User: The target is a DUF4312 family protein from Stecheria intestinalis, possibly just one domain: MQDQLLKTMKRSYEVTASGDKYVNVVGSLFNQMRSKAYEDLGGKPLINLKAEEVYFEDVKVNKYTERFLFLFWPREKKDFTIKARIMVVIDYLDLKEEDIK
The starting binder is this antibody Fv: VH: EVQLVESGGGLVQPKGSLKLSCAASGFTFSNHSMNWVRQAPGKGLEWVARIRNKAKSYATYYADSVKDRFTISRDDSQSMLYLQMNNLKTEDTAMYYCVRENGFARGKSTIYFLNYWGQGTLVTVSA VL: DIQMTQSTSSLSASLGDRVTISCRASQDISKYLNWYQQKPDGTVKVLIYYADYVNSGVPSRFSGSGSGTDYSLTISNLEQEDIATYFCQQTYGDLFTFGGGTKLEIK

In silico complex, binder last:
């Protein structure tokens, strides 16, 4: 009797990203999380990746002033650094290409 | 880098007292609950005491084996954790670890685990 | 106090084996159960929390399961670096009680 192939695992990932736009920083955190999930699967196909919980463990906001030659008014800019923990559920096929006969 | 450095261990006679210290660095100490965990020679891990952060009013909890003899305390301004041990017994002989607690709030409950451990300080209680 | 029992104190297995380490709580702890690895040099790390979440940086050959009073840690494809003592711990209450530990040895 063949064992069914669809399996589930739960993992958490700590990821850190920086940038000047909050939405882009969050996007980078999730891209890193996806990369780590593929790495953990080691060539097993990813079927579904669901982030169930997200926690910001550290948030740093760096403010600085930007001046332009054509503008007499200084502008305040922000740079975000966010460390997050993302708790995920991963559905995958428990079979690597190298094990297919 | 998170670092926890214990000190104050040594040889002490039964019924004696000893105060352990733990210097913390690399994180915002006041945001974390802290724990002491001990391990007697050749034995398993035994949770000893817990002190909550300021947001939880520094609440303290103790294992029954040390209750009323040990006092956990902290100094957030110096990033220090302490364990005052009184009326020591031979069964208190162990390596004592300073441990940082991590927690994630999930609605009305929180997931906790002991994420960072110091190298320990040895306490020997011997006649 | 909530008592945590690891009925097997020592376990021997061969490289590549699948091993399962059990832990039982004296009451329902609602998956508030962690697994820790202590290497022979004394260093301790958390492998799994909330019964089945594998911590960041921990190899995927480690998994956890269980609910209620009965929990287990499974190591698939055992490697030499997995020689260690494994402890369960409950965090359901305010007192964070450990199990007695299971020492894993390679034949």
């Amino acid at each position: 009797m063949q064992d069914q192939l669809l399996k589930t695992m739960k993992r958490s990932y700590e990821v850190t990203a920086s940038g000047d736009k909050y939405v882009n920083v969050v996007g980078s955190l999730f891209n890193q999380m996806r990369s780590k999930a593929y790495e953990d699967l080691g060539g097993k196909p990813l079927i579904n990746l669901k982030a169930e919980e997200v926690y910001f463990e550290d948030v740093k906001v760096n403010k600085y002033t930007e001046r332009f030659l054509f503008l007499f008014w200084p502008r305040e800019k922000k740079d975000f650094t966010i460390k997050a923990r993302i708790m995920v559920v991963i559905d995958y096929l428990d079979l690597k290409e190298e094990d297919i006969k | 880098e998170v670092q926890l450095v214990e000190s104050g261990g040594g040889l002490v006679q039964p019924k004696g007292s000893l105060k352990l210290s733990c210097a913390a660095s690399g994180f915002t100490f006041s945001n974390h609950s802290m724990n002491w965990v001990r391990q007697a020679p050749g034995k398993g891990l035994e949770w000893v005491a817990r002190i909550r952060n300021k947001a939880k009013s520094y609440a303290t909890y103790y294992a029954d084996s040390v209750k009323d003899r040990f006092t956990i305390s902290r100094d957030d301004s110096q990033s220090m954790l302490y364990l005052q041990m009184n009326n020591l017994k031979t069964e208190d002989t162990a390596m004592y670890y300073c441990v940082r607690e991590n927690g994630f709030a999930r609605g009305k409950s929180t997931i906790y685990f002991l994420n960072y451990w110091g190298q320990g300080t040895l306490v020997t209680v011997s006649a | 106090d909530i008592q945590m029992t690891q009925s097997t104190s020592s376990l021997s297995a061969s490289l590549g084996d699948r091993v399962t380490i059990s832990c039982r709580a004296s009451q329902d702890i609602s998956k508030y159960l962690n697994w820790y690895q202590q290497k022979p040099d004394g260093t301790v790390k958390v492998l799994i929390y909330y019964a089945d979440y594998v911590n960041s940086g921990v190899p995927s050959r480690f998994s956890g399961s269980g609910s209620g009073t009965d929990y287990s840690l499974t190591i698939s494809n055992l490697e030499q670096e997995d020689i260690a003592t494994y402890f369960c711990q409950q965090t359901y209450g305010d007192l964070f009680t450990f199990g007695g530990g299971t020492k894993l040895e390679i034949k």
Where does it sit?

Model: Mostly on the target's strands, around K10 to E14, E52 to E57 and R85 to V89, with helical D40 nearby. CDR-L2 pairs backbone to backbone with target K10 and S12, while CDR-H3 reaches target E53, Y55 and R85. H: and L: mark the binder's heavy and light chains, each numbered sequentially, and unprefixed residues are the target's. Every structure and outcome here is computed, and nothing is measured. Each trial is compared with the parent sequence, the best design so far.

User: Does the binder bind the target better with H:A105G?

Model: Yes, it is predicted to bind far better. The CDR-H3 alanine only grazes target Y55, whereas the glycine hydrogen-bonds to it through the backbone. L:S60 also settles against target D40. Glycine's flexibility probably lets the loop turn its backbone toward the tyrosine. This mutation enters the parent sequence.

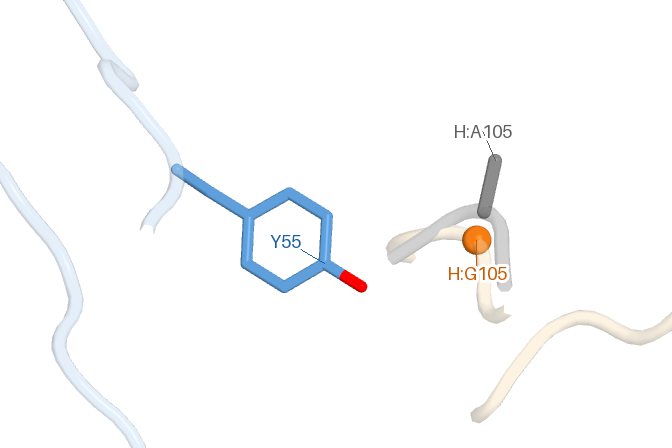
H:A105G beside target Y55, with the old side chain in gray, the new in orange and target residues in blue. These views use one predicted model apiece and draw its polar contacts as dashes; the discussion ignores those that don't recur across predictions.

User: Tell me plainly whether H:N115D helps or harms binding.

Model: Neither, really, in the prediction. This CDR-H3 position has no lasting contact with the target as asparagine or aspartate, so the added charge has no evident partner. The parent sequence stays.

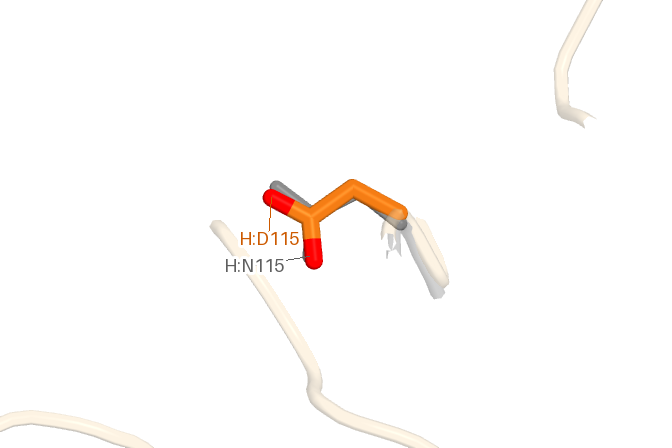
H:N115D, with no target residue close enough to draw.

User: What's L:D52Y+L:V54L+L:N55L likely to do to binding?

Model: Likely diminish it greatly, and the variant cannot be placed reliably on the target. In the parent's CDR-L2, L:D52 forms a salt bridge with target K10, L:V54 pairs with the K10 and S12 backbone, and L:N55 hydrogen-bonds to R11 and R85. Losing the acid and the amide plausibly undermines this polar patch, though no single mutation can be blamed.

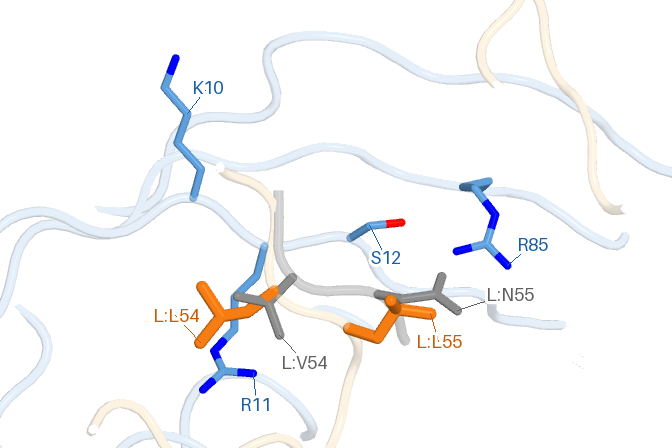
L:V54L and L:N55L with target K10, R11, S12 and R85.

User: Would H:F104L+H:F113W+L:D52Y be preferred over the parent sequence for engaging the target?

Model: No, the parent is predicted to bind far better, and the variant's position is uncertain. In the parent's CDR-H3, H:F104 rests against target Y55, R85 and M87, and H:F113 brushes R85. The mutations resize both side chains and again remove the acid facing target K10. That makes L:D52Y a suspect, but it is not isolated.

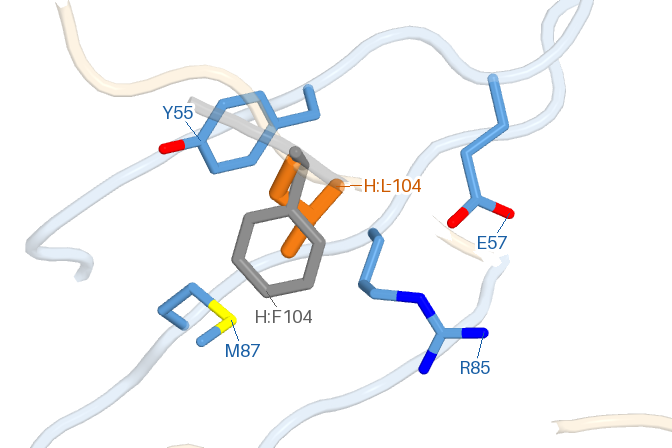
H:F104L with target Y55, E57, R85 and M87.

User: Is binding any better with H:F104Q+H:S109R?

Model: Yes, it is modelled as better, and both mutations join the parent sequence. H:Q104 keeps the phenylalanine's contacts with target Y55 and M87 but leaves R85, against which H:F113 now lies. H:109, also in CDR-H3, makes no consistent contact before or after, and L:S60 loses its snug fit against target D40. A ring is evidently dispensable at H:104, but the contacts don't show which mutation brings the gain.

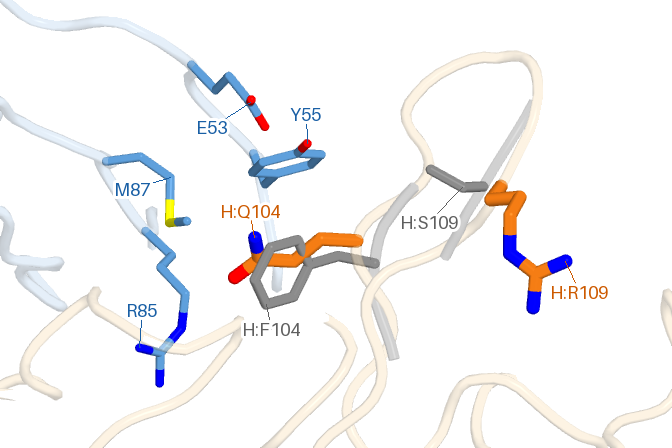
H:F104Q and H:S109R with target E53, Y55, R85 and M87.

User: Does L:Y49N help or harm?

Model: It harms predicted binding severely. This framework tyrosine lies against target S12 and M87 and hydrogen-bonds to S12 and R85, while asparagine hardly reaches S12 or M87. CDR-H3 suffers too: H:Q104 leaves target M87, H:G105 loses its bond to Y55, and H:R106 loses its salt bridge with E53. The ring seems to fill a space that supports both chains' contacts.

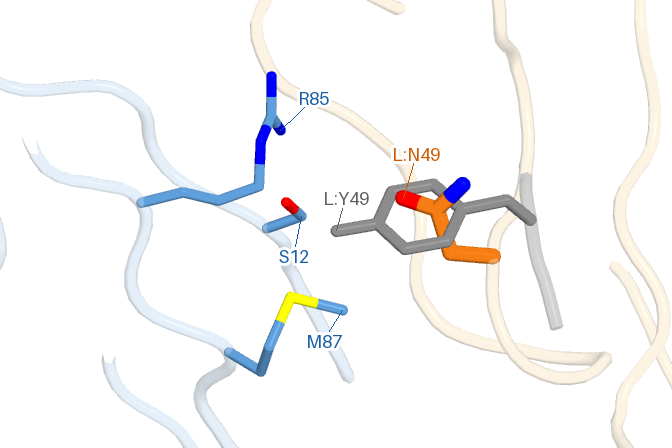
L:Y49N with target S12, R85 and M87.

User: What should I expect from H:N102K+H:G105Y+L:Y53L?

Model: Much weaker predicted binding, with no dependable placement. In the parent, H:N102 in CDR-H3 skims target E57 and R85, H:G105 bonds to Y55, and L:Y53 in CDR-L2 covers K10, R11 and M87. A lysine near target R85, a stiffer and bulkier loop, or the missing ring could each contribute.

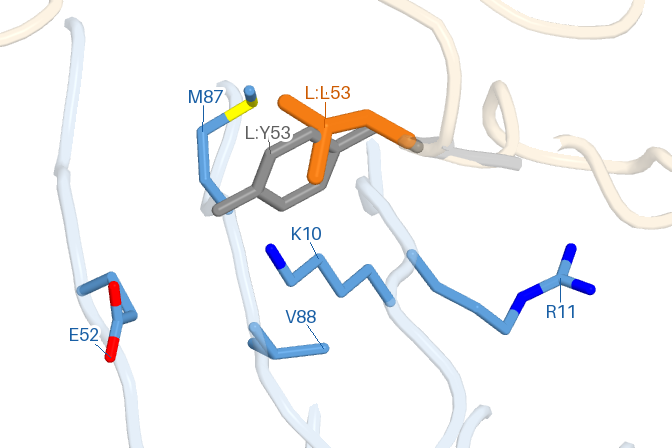
L:Y53L, laid onto the parent's pose, with target K10, R11, E52, M87 and V88.

User: Would the H:Y112H variant be preferred over the parent sequence?

Model: No, neither is predicted to bind better. Neither ring at this CDR-H3 position keeps in touch with the target, which probably explains the indifference. The tyrosine stays.

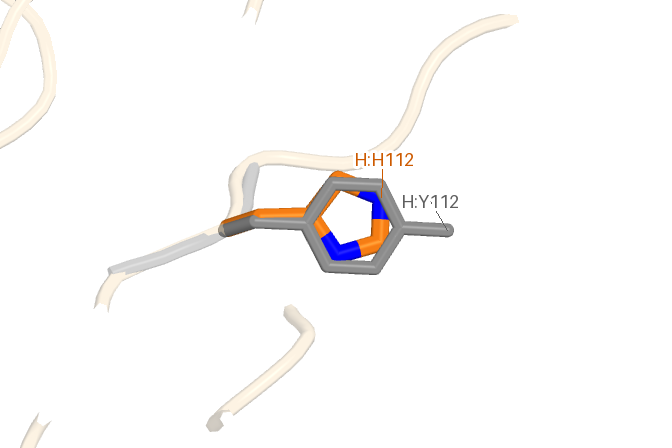
H:Y112H, with no target residue near enough to show.

User: Does the binder do better with L:Y49W?

Model: No, it is predicted to bind far worse, and no trustworthy arrangement emerges. The tyrosine fits against target S12 and M87 and reaches R85, and tryptophan's larger ring may be too much for that space. Since asparagine also fares badly, size and shape appear to matter here.

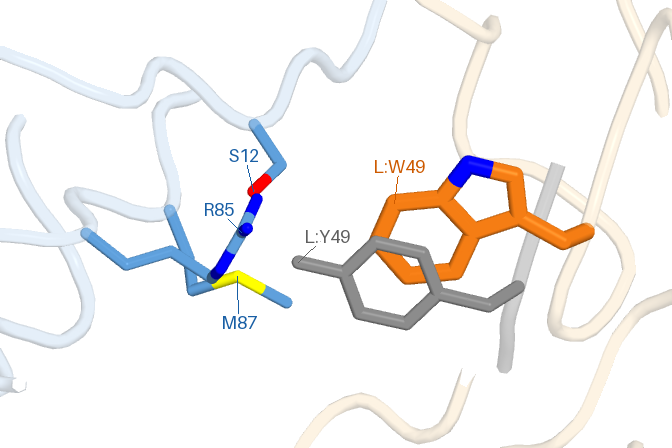
L:Y49W with target S12, R85 and M87.

User: Plainly, does L:Y53F+L:S56T help or harm?

Model: It harms modelled binding greatly, leaving the binder's position unresolved. In the parent, L:Y53 lies over target K10, R11 and M87. L:S56 pairs with the S12 backbone, nestles against Y13 and E14, and hydrogen-bonds to the E14 backbone. Threonine's extra methyl might crowd that pairing, or the tyrosine hydroxyl, which bonds to target E52 in the starting design, might matter. This trial cannot separate them.

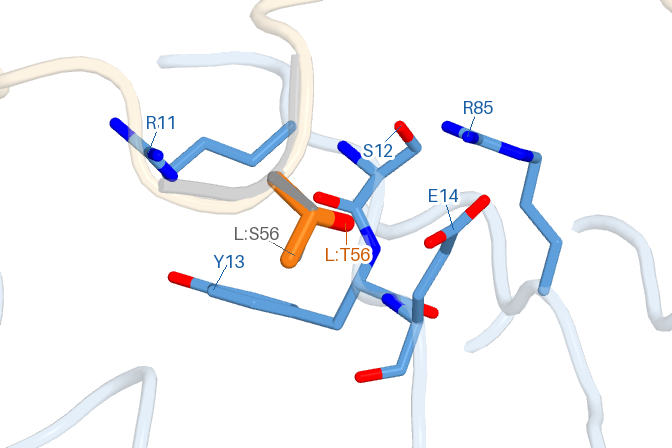
L:S56T, overlaid on the parent's pose, with target R11, S12, Y13, E14 and R85.

User: What's H:G105L+H:R106D likely to do?

Model: Likely weaken binding sharply, with no credible placement for the variant. Leucine replaces the flexible glycine that bonds to target Y55, and aspartate puts a negative charge where H:R106 forms a salt bridge with target E53. Loop strain and repulsion are both reasonable guesses.

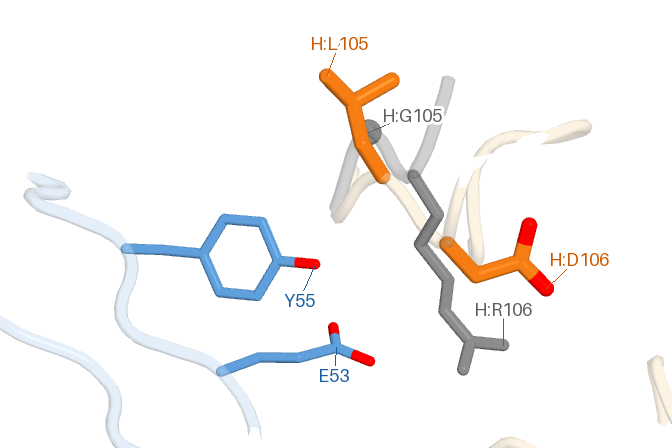
H:R106D and H:G105L, laid onto the parent's pose, with target E53 and Y55.

User: Would L:K31F be preferred for engaging the target?

Model: No, the parent is expected to bind far better, and the variant has no well-defined position. L:K31 in CDR-L1 sits near target K10, so removing a like charge might look attractive. The contacts don't explain this result, and the lysine stays.

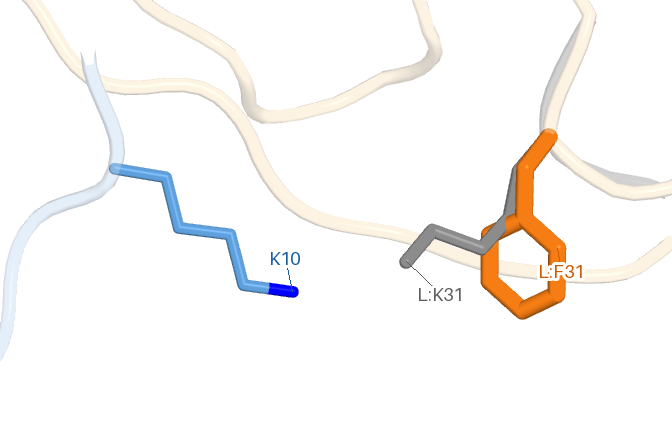
L:K31F, overlaid on the parent's pose, with target K10.

User: Does L:N55Y give better binding?

Model: No, predicted binding is far worse, and the complex cannot be modelled with confidence. L:N55 hydrogen-bonds to target R85 and, through a backbone bond, to R11. A bulky ring probably cannot reproduce that fit within the paired stretch of CDR-L2. The earlier combination with leucine here is consistent with a need for a compact polar side chain.

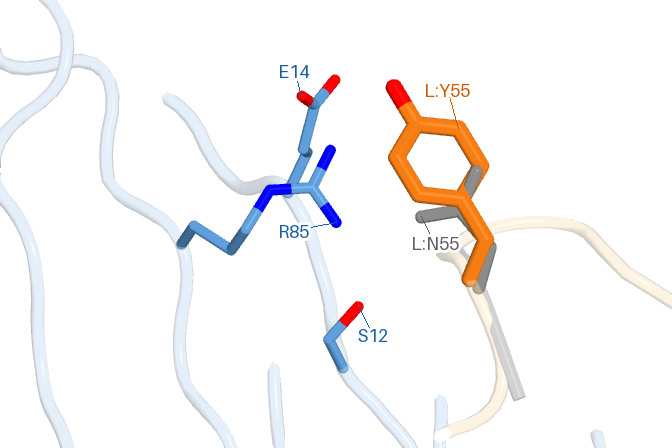
L:N55Y, laid onto the parent's pose, with target S12, E14 and R85.

User: Tell me whether H:F113M+H:Y116W+L:Y53H helps or harms.

Model: It harms computed binding badly, and where the variant sits is unclear. In the parent, H:F113 leans on target R85, H:Y116 in CDR-H3 hydrogen-bonds to K83, and L:Y53 covers K10, R11 and M87. Leucine, phenylalanine and histidine at L:53 all appear in much poorer variants, which suggests keeping tyrosine, though each comes with other mutations.

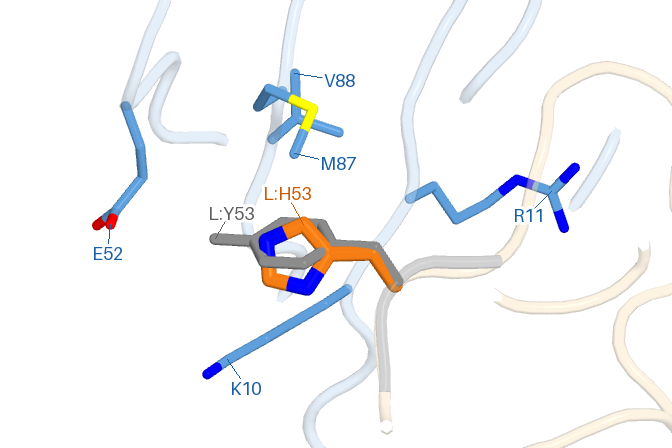
L:Y53H, overlaid on the parent's pose, with target K10, R11, E52, M87 and V88.

User: What's H:I111H+H:N115D+L:Y49F likely to do to binding?

Model: Likely enhance it, and all three enter the parent sequence. In CDR-H3, H:I111 has no stable contact, while histidine hydrogen-bonds to target E53 and lies against M87. H:R106 loses its salt bridge with E53, and H:Q104 leaves M87. L:F49 keeps the ring against target S12 and M87 without the tyrosine's hydrogen bonds. H:N115 only brushes target E14 and R85, and aspartate has no lasting contact.

The histidine is a plausible source of the gain, as it suits both an acid and a greasy neighbour, and H:N115D alone is neutral in an earlier parent. Still, it is never tested alone.

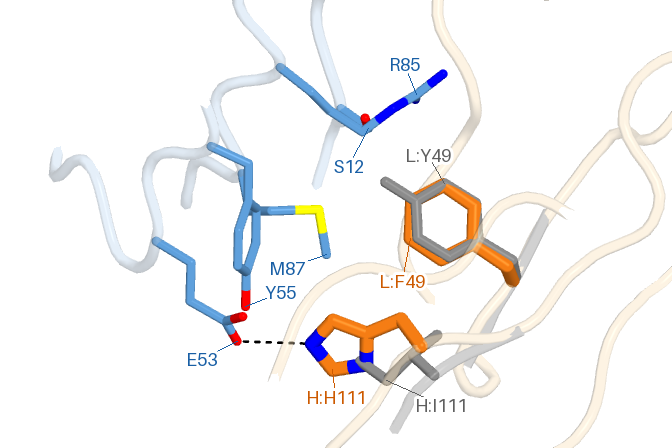
L:Y49F and H:I111H with target S12, E53, Y55, R85 and M87.

User: Would L:D52I be preferred over the parent sequence?

Model: No, the parent is predicted to bind better. Isoleucine still touches target K10 but cannot form the salt bridge. Elsewhere, L:Y53 gains a hydrogen bond to target E52, L:S60 meets M9 and L:K31 moves away from K10, while H:D115 nears the like charge of E14. The lost charge pairing is the simplest explanation, and it fits the poor combinations containing L:D52Y.

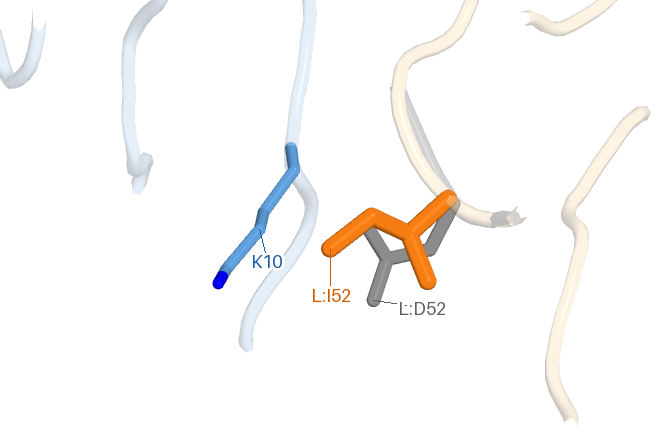
L:D52I with target K10.

User: Does the binder bind better with H:H32F+H:Q104L?

Model: No, about the same by prediction, so neither is kept. H:32 in CDR-H1 stays out of regular contact either way. H:L104 rests on target Y55 as glutamine does and adds R85, without evident benefit. Leucine's tolerance here hints that the earlier combination containing H:F104L suffers from its other mutations.

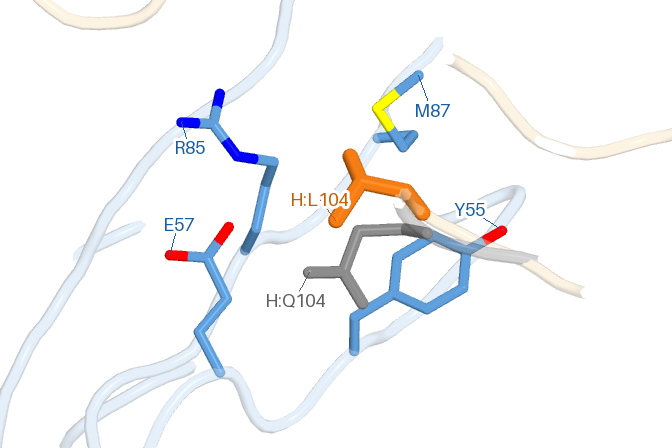
H:Q104L with target Y55, E57, R85 and M87.

User: Which design is best overall?

Model: The one carrying H:F104Q+H:A105G+H:S109R+H:I111H+H:N115D+L:Y49F. It is predicted to bind far better than the start, with moderate confidence in its interface.
Its sequence is: VH: EVQLVESGGGLVQPKGSLKLSCAASGFTFSNHSMNWVRQAPGKGLEWVARIRNKAKSYATYYADSVKDRFTISRDDSQSMLYLQMNNLKTEDTAMYYCVRENGQGRGKRTHYFLDYWGQGTLVTVSA VL: DIQMTQSTSSLSASLGDRVTISCRASQDISKYLNWYQQKPDGTVKVLIFYADYVNSGVPSRFSGSGSGTDYSLTISNLEQEDIATYFCQQTYGDLFTFGGGTKLEIK

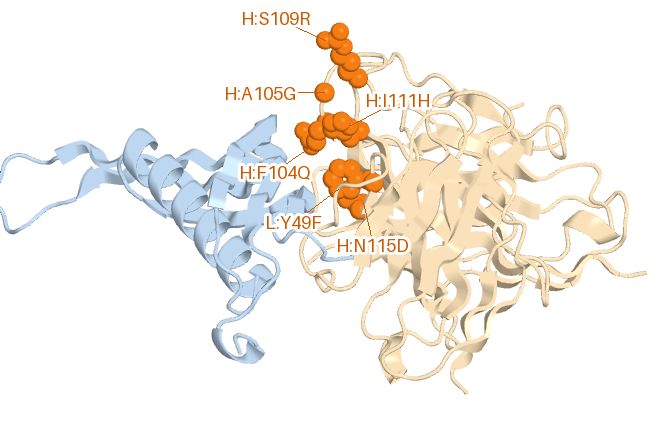
The whole final complex, with the target pale blue, the binder pale orange and side chains that differ from the start as orange spheres.

User: What does this target want from a binder?

Model: The predictions favor an intact CDR-L2, with L:V54 and L:S56 pairing along the target's K10 to E14 strand. Around that, they favor an acid at L:52 for target K10, a compact amide at L:55 for R85, and probably tyrosine at L:53 over K10, R11 and M87. L:49 suits a six-membered ring against target S12 and M87, with the hydroxyl apparently optional.

In CDR-H3, they favor glycine at H:105, although its bond to target Y55 is not among the final contacts. The best design also has H:H111 at target E53 and M87, H:N102 bonding to E57 and H:F113 against R85. H:104 accepts either glutamine or leucine against target Y55.

The predictions argue against a much smaller or larger residue at L:49, removing the charge at L:52, bulk at L:55 and phenylalanine at L:31. Combinations that enlarge H:105 or alter L:S56 also fare poorly, while swaps at positions away from the target, such as H:112, show little effect alone.